# Shaping a Minibinder for Rubrerythrin

Our target was rubrerythrin, a bacterial non-heme iron protein. The site was a largely helical surface mixing aromatic and aliphatic side chains with charged ones.

Target sequence: MGIDFSVDEILEMAQQIERNGARFYRKAESLAKAPGGAAFFRKLAAMEEAHEKVFTRMREGLTGAERMRRTSDPENQGPAYLRAWADRQVFDVRRDPTERITGREGPEEILRMAIGLEKDSIVFYLGMKKAVPERMGQGRVEDIIQEEMGHIDLLSRELQTLSHQAL

We began with a 73-residue binder, two helices joined by a loop: GLSPKEQQAQLQALLISILFRLEAVADSGDNSDAAFAEARRLIREFRKVQKISNKVDRLVNREERRERRRRRR

In silico complex, binder last:
């Protein structure tokens, strides 16, 4: 990946992030020992899948001119954050997060992995929010960011619960 | 010093704090060179803290796996 992206490429990266998140949560679901744990991860997977559909509709709604807008264009003066993110490249969105899951991880380890993935997504979406055309929904991206923040809260509370249980 | 789990909790709180600061910069709409430099600095700090947090997580994960094996014996 270079340091300059089209709006179409940014939305494609968002789709891939959500697909990877859904794949991770589906794998966590399959490893859960109790029905309550499986249901917890199944719900998170469904939310990631819904986010992917939002980004798909946004991508399908781009005009030809909007699709070709680039982060480096002088007329597209994206916020400083987006330029800094592009300069630093945070992570490889194509890498499948389940590749590191062996099946022997404890539930706390899975929850910590999940929290890390959620944070990486938010760092990217904060930059993306200002790159998409205003008409298409900076509000929709903001809603997704707030939902991902909520996922961190849910995962953190579950982690605390497991840490306090009698061993 | 702090136990590994206490370190983990502090690192998580720090990462969340940096994330809120990143959100503020992203939402400002400020395109100045100063805003660019601040965003670059915060992203670098986020990555640095996350790298440390990952190392601490691995230590905690190893301890938890050892504890589970002992309980099952």
């Amino acid at each position: 990946m270079g340091i300059d992206f089209s709006v179409d490429e940014i939305l494609e990266m968002a789709q891939q992030i959500e697909r990877n998140g859904a794949r991770f949560y589906r794998k966590a679901e399959s490893l859960a020992k109790a029905p309550g744990g499986a249901a917890f991860f199944r719900k998170l997977a469904a939310m990631e899948e819904a986010h992917e559909k939002v980004f798909t509709r946004m991508r399908e709604g781009l005009t030809g001119a909007e699709r070709m807008r680039r982060t480096s264009d002088p007329e597209n003066q994206g916020p400083a954050y987006l330029r800094a993110w592009a300069d630093r490249q945070v992570f490889d969105v194509r890498r499948d997060p389940t590749e590191r899951i062996t099946g022997r991880e404890g539930p706390e380890e899975i929850l910590r992995m999940a929290i890390g993935l959620e944070k990486d997504s938010i760092v990217f979406y904060l930059g993306m929010k200002k790159a998409v055309p205003e008409r298409m929904g900076q509000g929709r991206v903001e809603d997704i960011i707030q939902e991902e923040m909520g996922h961190i809260d849910l995962l953190s509370r579950e982690l605390q619960t497991l840490s306090h249980q009698a061993l | 010093g702090l136990s590994p789990k206490e370190q983990q909790a502090q690192l998580q709180a720090l990462l969340i704090s940096i994330l809120f600061r990143l959100e503020a910069v992203a939402d400002s709409g400020d395109n100045s060179d100063a805003a660019f430099a601040e965003a670059r600095r915060l992203i670098r700090e986020f990555r640095k803290v996350q790298k440390i947090s990952n190392k601490v997580d691995r230590l905690v994960n190893r301890e938890e796996r050892r504890e589970r094996r002992r309980r099952r014996r």

All structures and binding outcomes here came from prediction, with nothing measured. Each mutant was compared with the parent sequence, the best design up to that point. Mutations were always in the binder, and residues numbered above 73 belong to the target.

## 1. Positions 8, 40 and 43

We started with tryptophan in place of Gln8, leucine in place of Arg40 and phenylalanine in place of Ile43. Our model suggested that they greatly enhanced recognition of the target.

Trp8 gave up a hydrogen bond to the target's Arg112 but lay against both Arg112 and Leu159. Leu40 kept contact with Ala84, shedding a salt bridge to Asp87 and a like-charge approach to Arg88. Phe43 retained Ala84 and Trp85 and reached Tyr81, Gln89 and Val123. Burying more nonpolar surface plausibly helped, though no single mutation could be credited. All three entered the parent sequence.

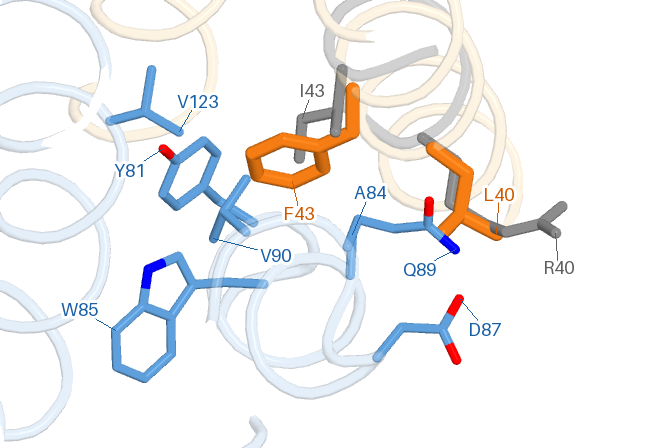
Binder Phe43 and Leu40 near target Tyr81, Ala84, Trp85 and Val123, with old side chains gray, new ones orange and target residues blue. Only one of the repeated predictions is pictured each time, with dashes for its possible hydrogen bonds; the discussion ignores those that don't recur across predictions.

## 2. Position 50

Next came tryptophan in place of Gln50. Per the model, binding moved sharply downward.

The glutamine had hydrogen-bonded to the target's Asp120, whereas the mutant had no reliable placement. A bulky ring probably fitted this polar spot poorly.

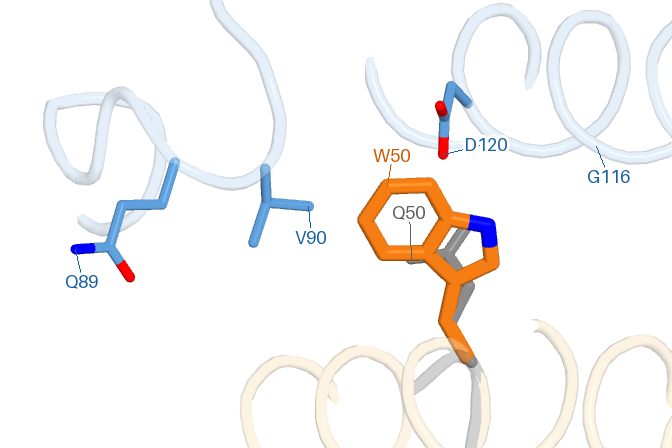
Tryptophan in place of binder Gln50, near target Val90, Gly116 and Asp120.

## 3. Position 22

With arginine in place of Leu22, affinity probably sank far below that of the parent sequence.

Leucine had rested on the target's Tyr81. No convincing complex emerged, perhaps because burying a charge beside that ring was costly.

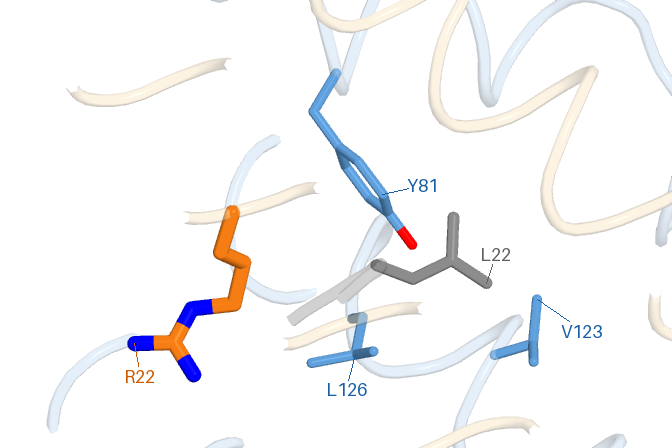
Arginine in place of binder Leu22, overlaid on the earlier pose near target Tyr81, Val123 and Leu126.

## 4. Positions 19, 31 and 43

With valine in place of Leu19, lysine in place of Asn31 and glutamine in place of Phe43, predicted affinity fell steeply.

Leu19 had touched the target's Ile122, Asn31 had made a backbone hydrogen bond to Arg83, and Phe43 had nestled against Tyr81 and Trp85. The mutant's position was uncertain, and lost nonpolar packing was one likely cause.

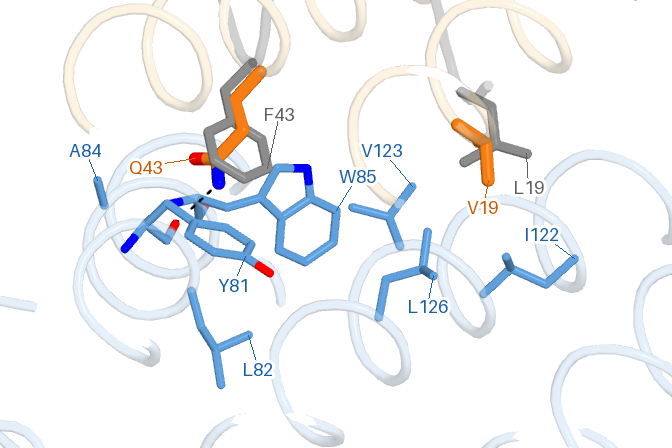
Binder Gln43 and Val19 near target Tyr81, Trp85, Ile122 and Val123.

## 5. Positions 31, 61 and 64

We then tried tryptophan in place of Asn31, tyrosine in place of Asn61 and histidine in place of Glu64. Our model suggested that they severely hindered recognition.

Besides Asn31's link to Arg83, the parent sequence had Asn61 hydrogen-bonding to the target's Glu109 and Arg112, and Glu64 pairing with Arg112. Rings may have disrupted that network, but the docking was too uncertain to tell.

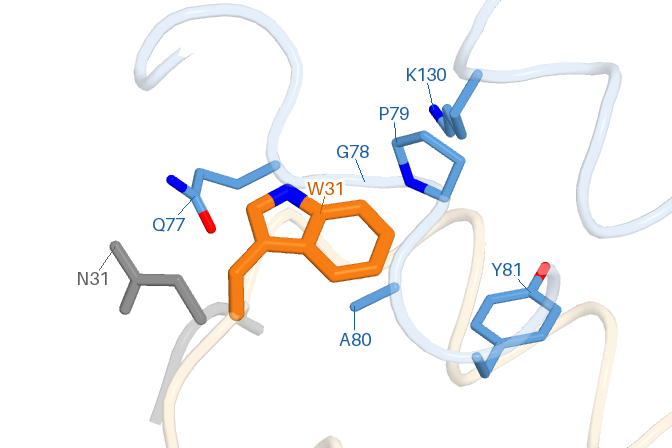
Tryptophan in place of binder Asn31, near target Gln77, Pro79 and Lys130.

## 6. Positions 20, 30 and 40

This mutant had tyrosine in place of Phe20, serine in place of Asp30 and phenylalanine in place of Leu40. Modelled binding dropped a long way.

Tyr20 met the target's Met149 more fully, and Phe40 simply kept Ala84. The loop, however, lost backbone hydrogen bonds to Ala80 and Arg83, which may have outweighed the added packing.

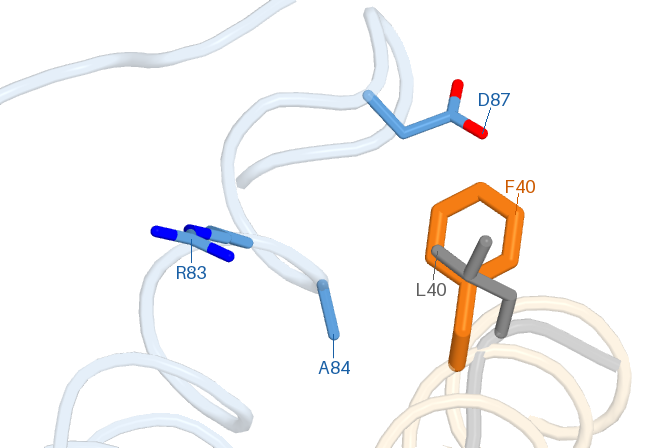
Phenylalanine in place of binder Leu40, near target Arg83, Ala84 and Asp87.

## 7. Positions 25, 31 and 47

With asparagine in place of Val25, leucine in place of Asn31 and leucine in place of Arg47, affinity probably ended well below the parent's.

Val25 had leaned on the target's Tyr81 and Asn31 had bonded to Arg83, while Arg47 only grazed Arg88 through Val90. Without a trustworthy pose, the polar group beside Tyr81 remained just one suspect.

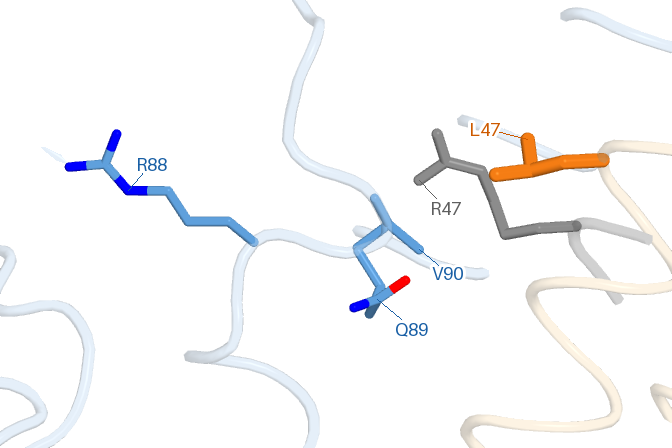
Leucine in place of binder Arg47, overlaid on the earlier pose near target Arg88, Gln89 and Val90.

## 8. Positions 22, 25 and 35

With glutamate in place of Leu22, alanine in place of Val25 and asparagine in place of Ala35, computed affinity fell heavily.

Leu22 and Val25 had both covered the target's Tyr81, while Ala35 merely brushed Ala80. No dependable arrangement was found. Charges of both signs at position 22 had now accompanied large losses, suggesting a need for nonpolar character.

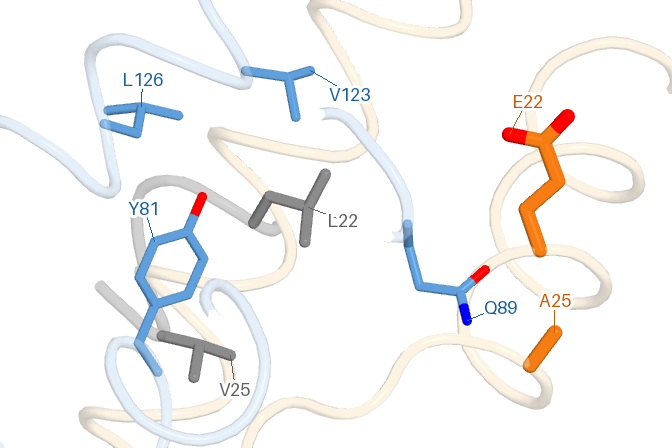
Binder Glu22 and Ala25, overlaid on the earlier pose near target Tyr81, Val123 and Leu126.

## 9. Positions 8, 15 and 26

Next were glutamine in place of Trp8, asparagine in place of Leu15 and phenylalanine in place of Ala26. Our model suggested that recognition suffered greatly.

The original residues had packed against the target's Arg112 and Leu159, Lys119, and Tyr81, respectively. The mutant could not be placed with confidence. It may have lost packing at the first two positions and crowded the third.

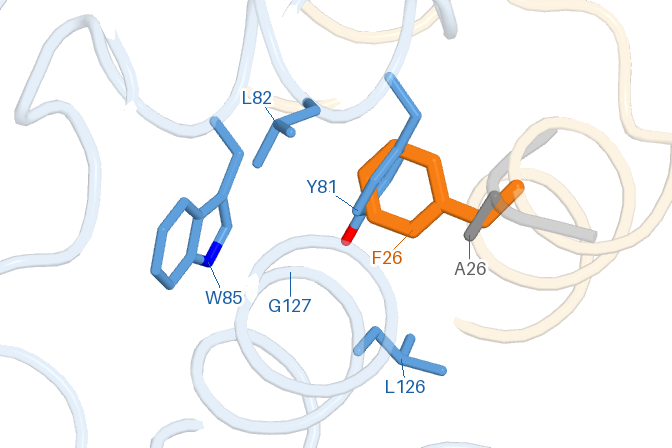
Phenylalanine in place of binder Ala26, overlaid on the earlier pose near target Tyr81, Trp85 and Leu126.

## 10. Positions 15, 31 and 68

Here we had tyrosine in place of Leu15, alanine in place of Asn31 and methionine in place of Arg68. Per the model, binding moved downward.

Tyr15 kept the target's Lys119, Ala31 kept the Arg83 bond and added Gly78, and Met68 lost only a faint contact. Elsewhere, binder Ile16 and Leu19 left Lys119 and Ile122, so the larger ring may have nudged the first helix away.

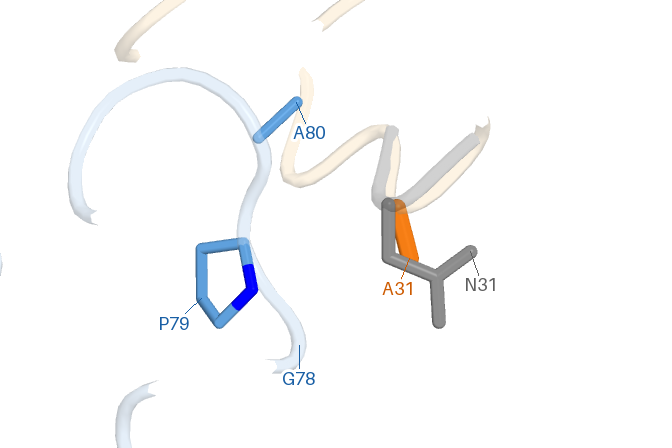
Alanine in place of binder Asn31, near target Gly78, Pro79 and Ala80.

## 11. Positions 19, 57 and 71

With phenylalanine in place of Leu19, asparagine in place of Asp57 and proline in place of Arg71, affinity probably sank far below the parent's.

Phe19 extended from the target's Ile122 to Leu126 and Met149, but binder Leu15 lost Lys119. Asn57 reduced a salt bridge with Arg112 to a hydrogen bond, and Pro71 dropped a marginal contact. These changes did not clearly explain so large a loss.

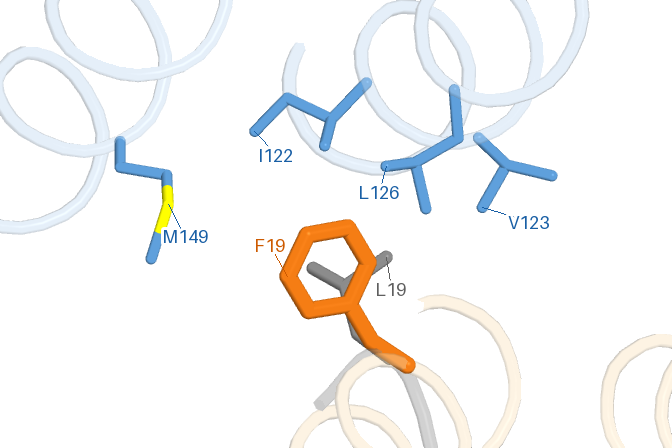
Phenylalanine in place of binder Leu19, near target Ile122, Leu126 and Met149.

## 12. Positions 12, 27 and 32

With isoleucine in place of Gln12, glutamate in place of Asp27 and arginine in place of Ser32, predicted affinity fell markedly.

The binder docked differently. Position 12 exchanged its hydrogen bond to the target's Lys119 for packing on Tyr81, position 27 lost its Lys129 salt bridge, and Arg32 left Arg83 for Asp153 and Ser156. The new contacts apparently could not replace the old interface.

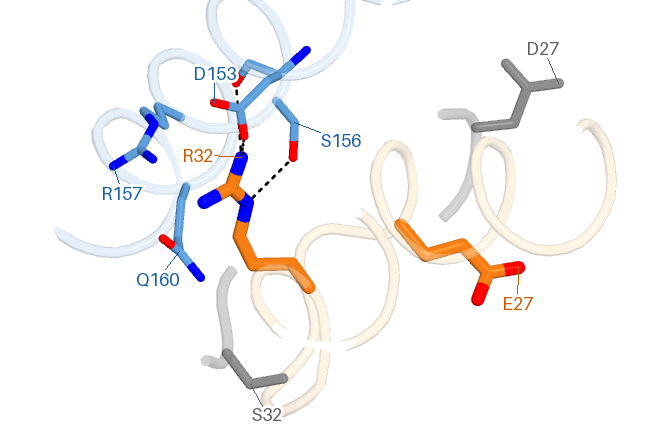
Binder Arg32 and Glu27, with the earlier binder overlaid on the new pose, and target Asp153, Ser156 and Arg157.

## 13. Position 23

Our model suggested that proline in place of Glu23 hindered recognition.

Proline kept contact with the target's Leu126 and removed a like-charge approach to Glu142. Yet binder Ala26 lost its backbone hydrogen bond to Lys130, possibly because proline, lacking an amide hydrogen, distorted the helix.

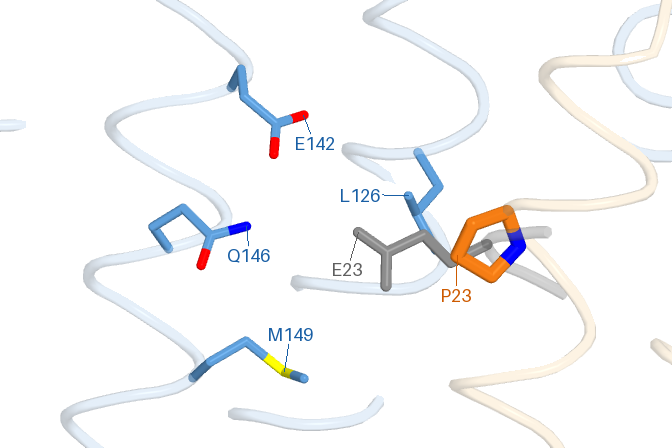
Proline in place of binder Glu23, near target Leu126, Glu142 and Gln146.

## 14. Positions 22, 43 and 71

We next saw valine in place of Leu22, tryptophan in place of Phe43 and alanine in place of Arg71. Modelled binding moved far downward.

Val22 still touched the target's Tyr81, and Ala71 lost little. Trp43, although larger, no longer reached Trp85 or Gln89, hinting that shape mattered more than bulk there.

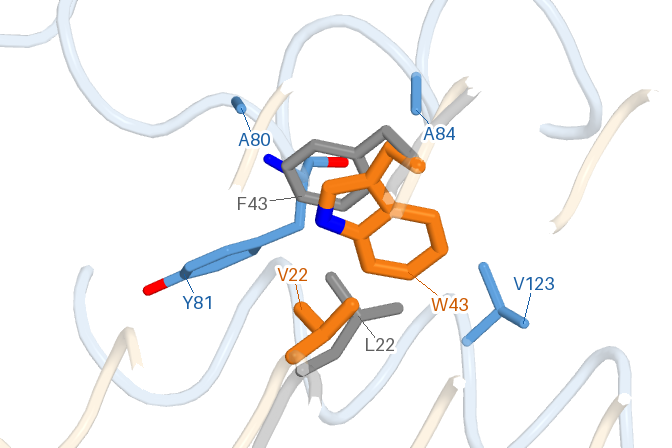
Binder Trp43 and Val22 near target Tyr81, Ala84 and Val123, with the earlier binder overlaid on the new pose.

## 15. Position 12

With aspartate in place of Gln12, affinity probably rose above that of the parent sequence.

A hydrogen bond to the target's Lys119 became a salt bridge. That charge pairing apparently outweighed the loss of binder Ile16's packing and the loop's bonds to Arg83. Asp12 was carried forward.

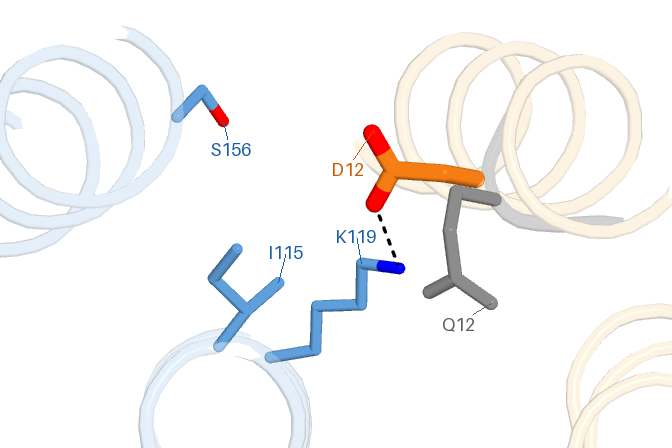
Aspartate in place of binder Gln12, near target Ile115, Lys119 and Ser156.

## 16. Position 57

With threonine in place of Asp57, predicted affinity held roughly steady.

The salt bridge to the target's Arg112 disappeared, as did binder Asn61's hydrogen bond to Glu109. Both seemed dispensable, perhaps because other residues also engaged Arg112. The parent sequence kept Asp57.

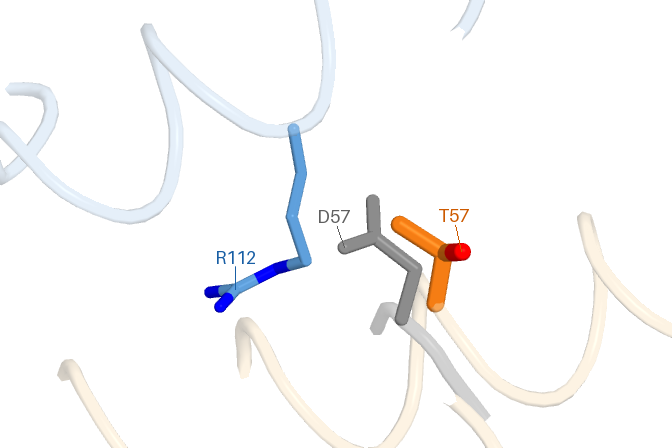
Threonine in place of binder Asp57, near target Arg112.

## 17. Positions 27, 31 and 36

This mutant carried asparagine in place of Asp27, aspartate in place of Asn31 and glutamine in place of Phe36. Our model suggested that they enhanced recognition.

Asn27 traded a salt bridge with the target's Lys129 for a hydrogen bond, easing repulsion from Glu142. Position 31, previously just skimming Pro79, now touched Gln77 and paired with Lys130. Gln36 left Tyr81 and Ala84 to contact Ala80 and hydrogen-bond to Gln77's backbone. Better polar matching plausibly helped, though the contributions were inseparable. All three were kept.

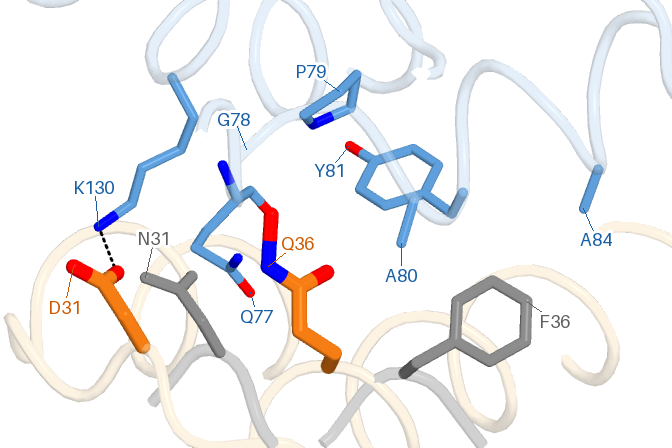
Binder Gln36 and Asp31 near target Gln77, Ala80 and Lys130.

## What this target wants

The best design combined mutants 1, 15 and 17, and was predicted to bind far better than the start, with a confidently modelled interface.

Final sequence: GLSPKEQWAQLDALLISILFRLEAVANSGDDSDAAQAEALRLFREFRKVQKISNKVDRLVNREERRERRRRRR

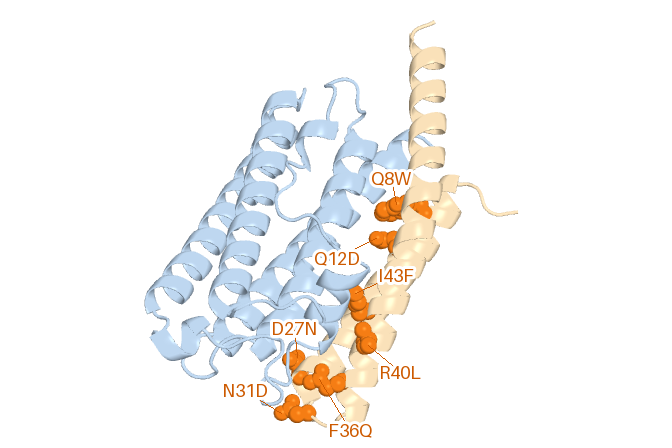
The final complex, with the target pale blue, the binder pale orange and mutated side chains as orange spheres.

The predictions favored a nonpolar centre, with binder Phe43 against the target's Tyr81, Trp85 and Val123, Leu40 nearby, and leucine at 15, 19 and 22. Trp8 covered the target's Arg112 and Leu159. Around these, they favored matched polar groups: binder Asp12 for Lys119, Gln50 for Asp120, Asn27 for Lys129, Asp31 for Lys130 and Gln36 for Gln77's backbone. Many of these preferences rested on grouped mutations, and binder position 57 tolerated losing its charge.

The predictions argued against charge at binder position 22, tryptophan at 50 and proline at 23, and, less certainly, against replacing Phe43 with a polar or larger side chain.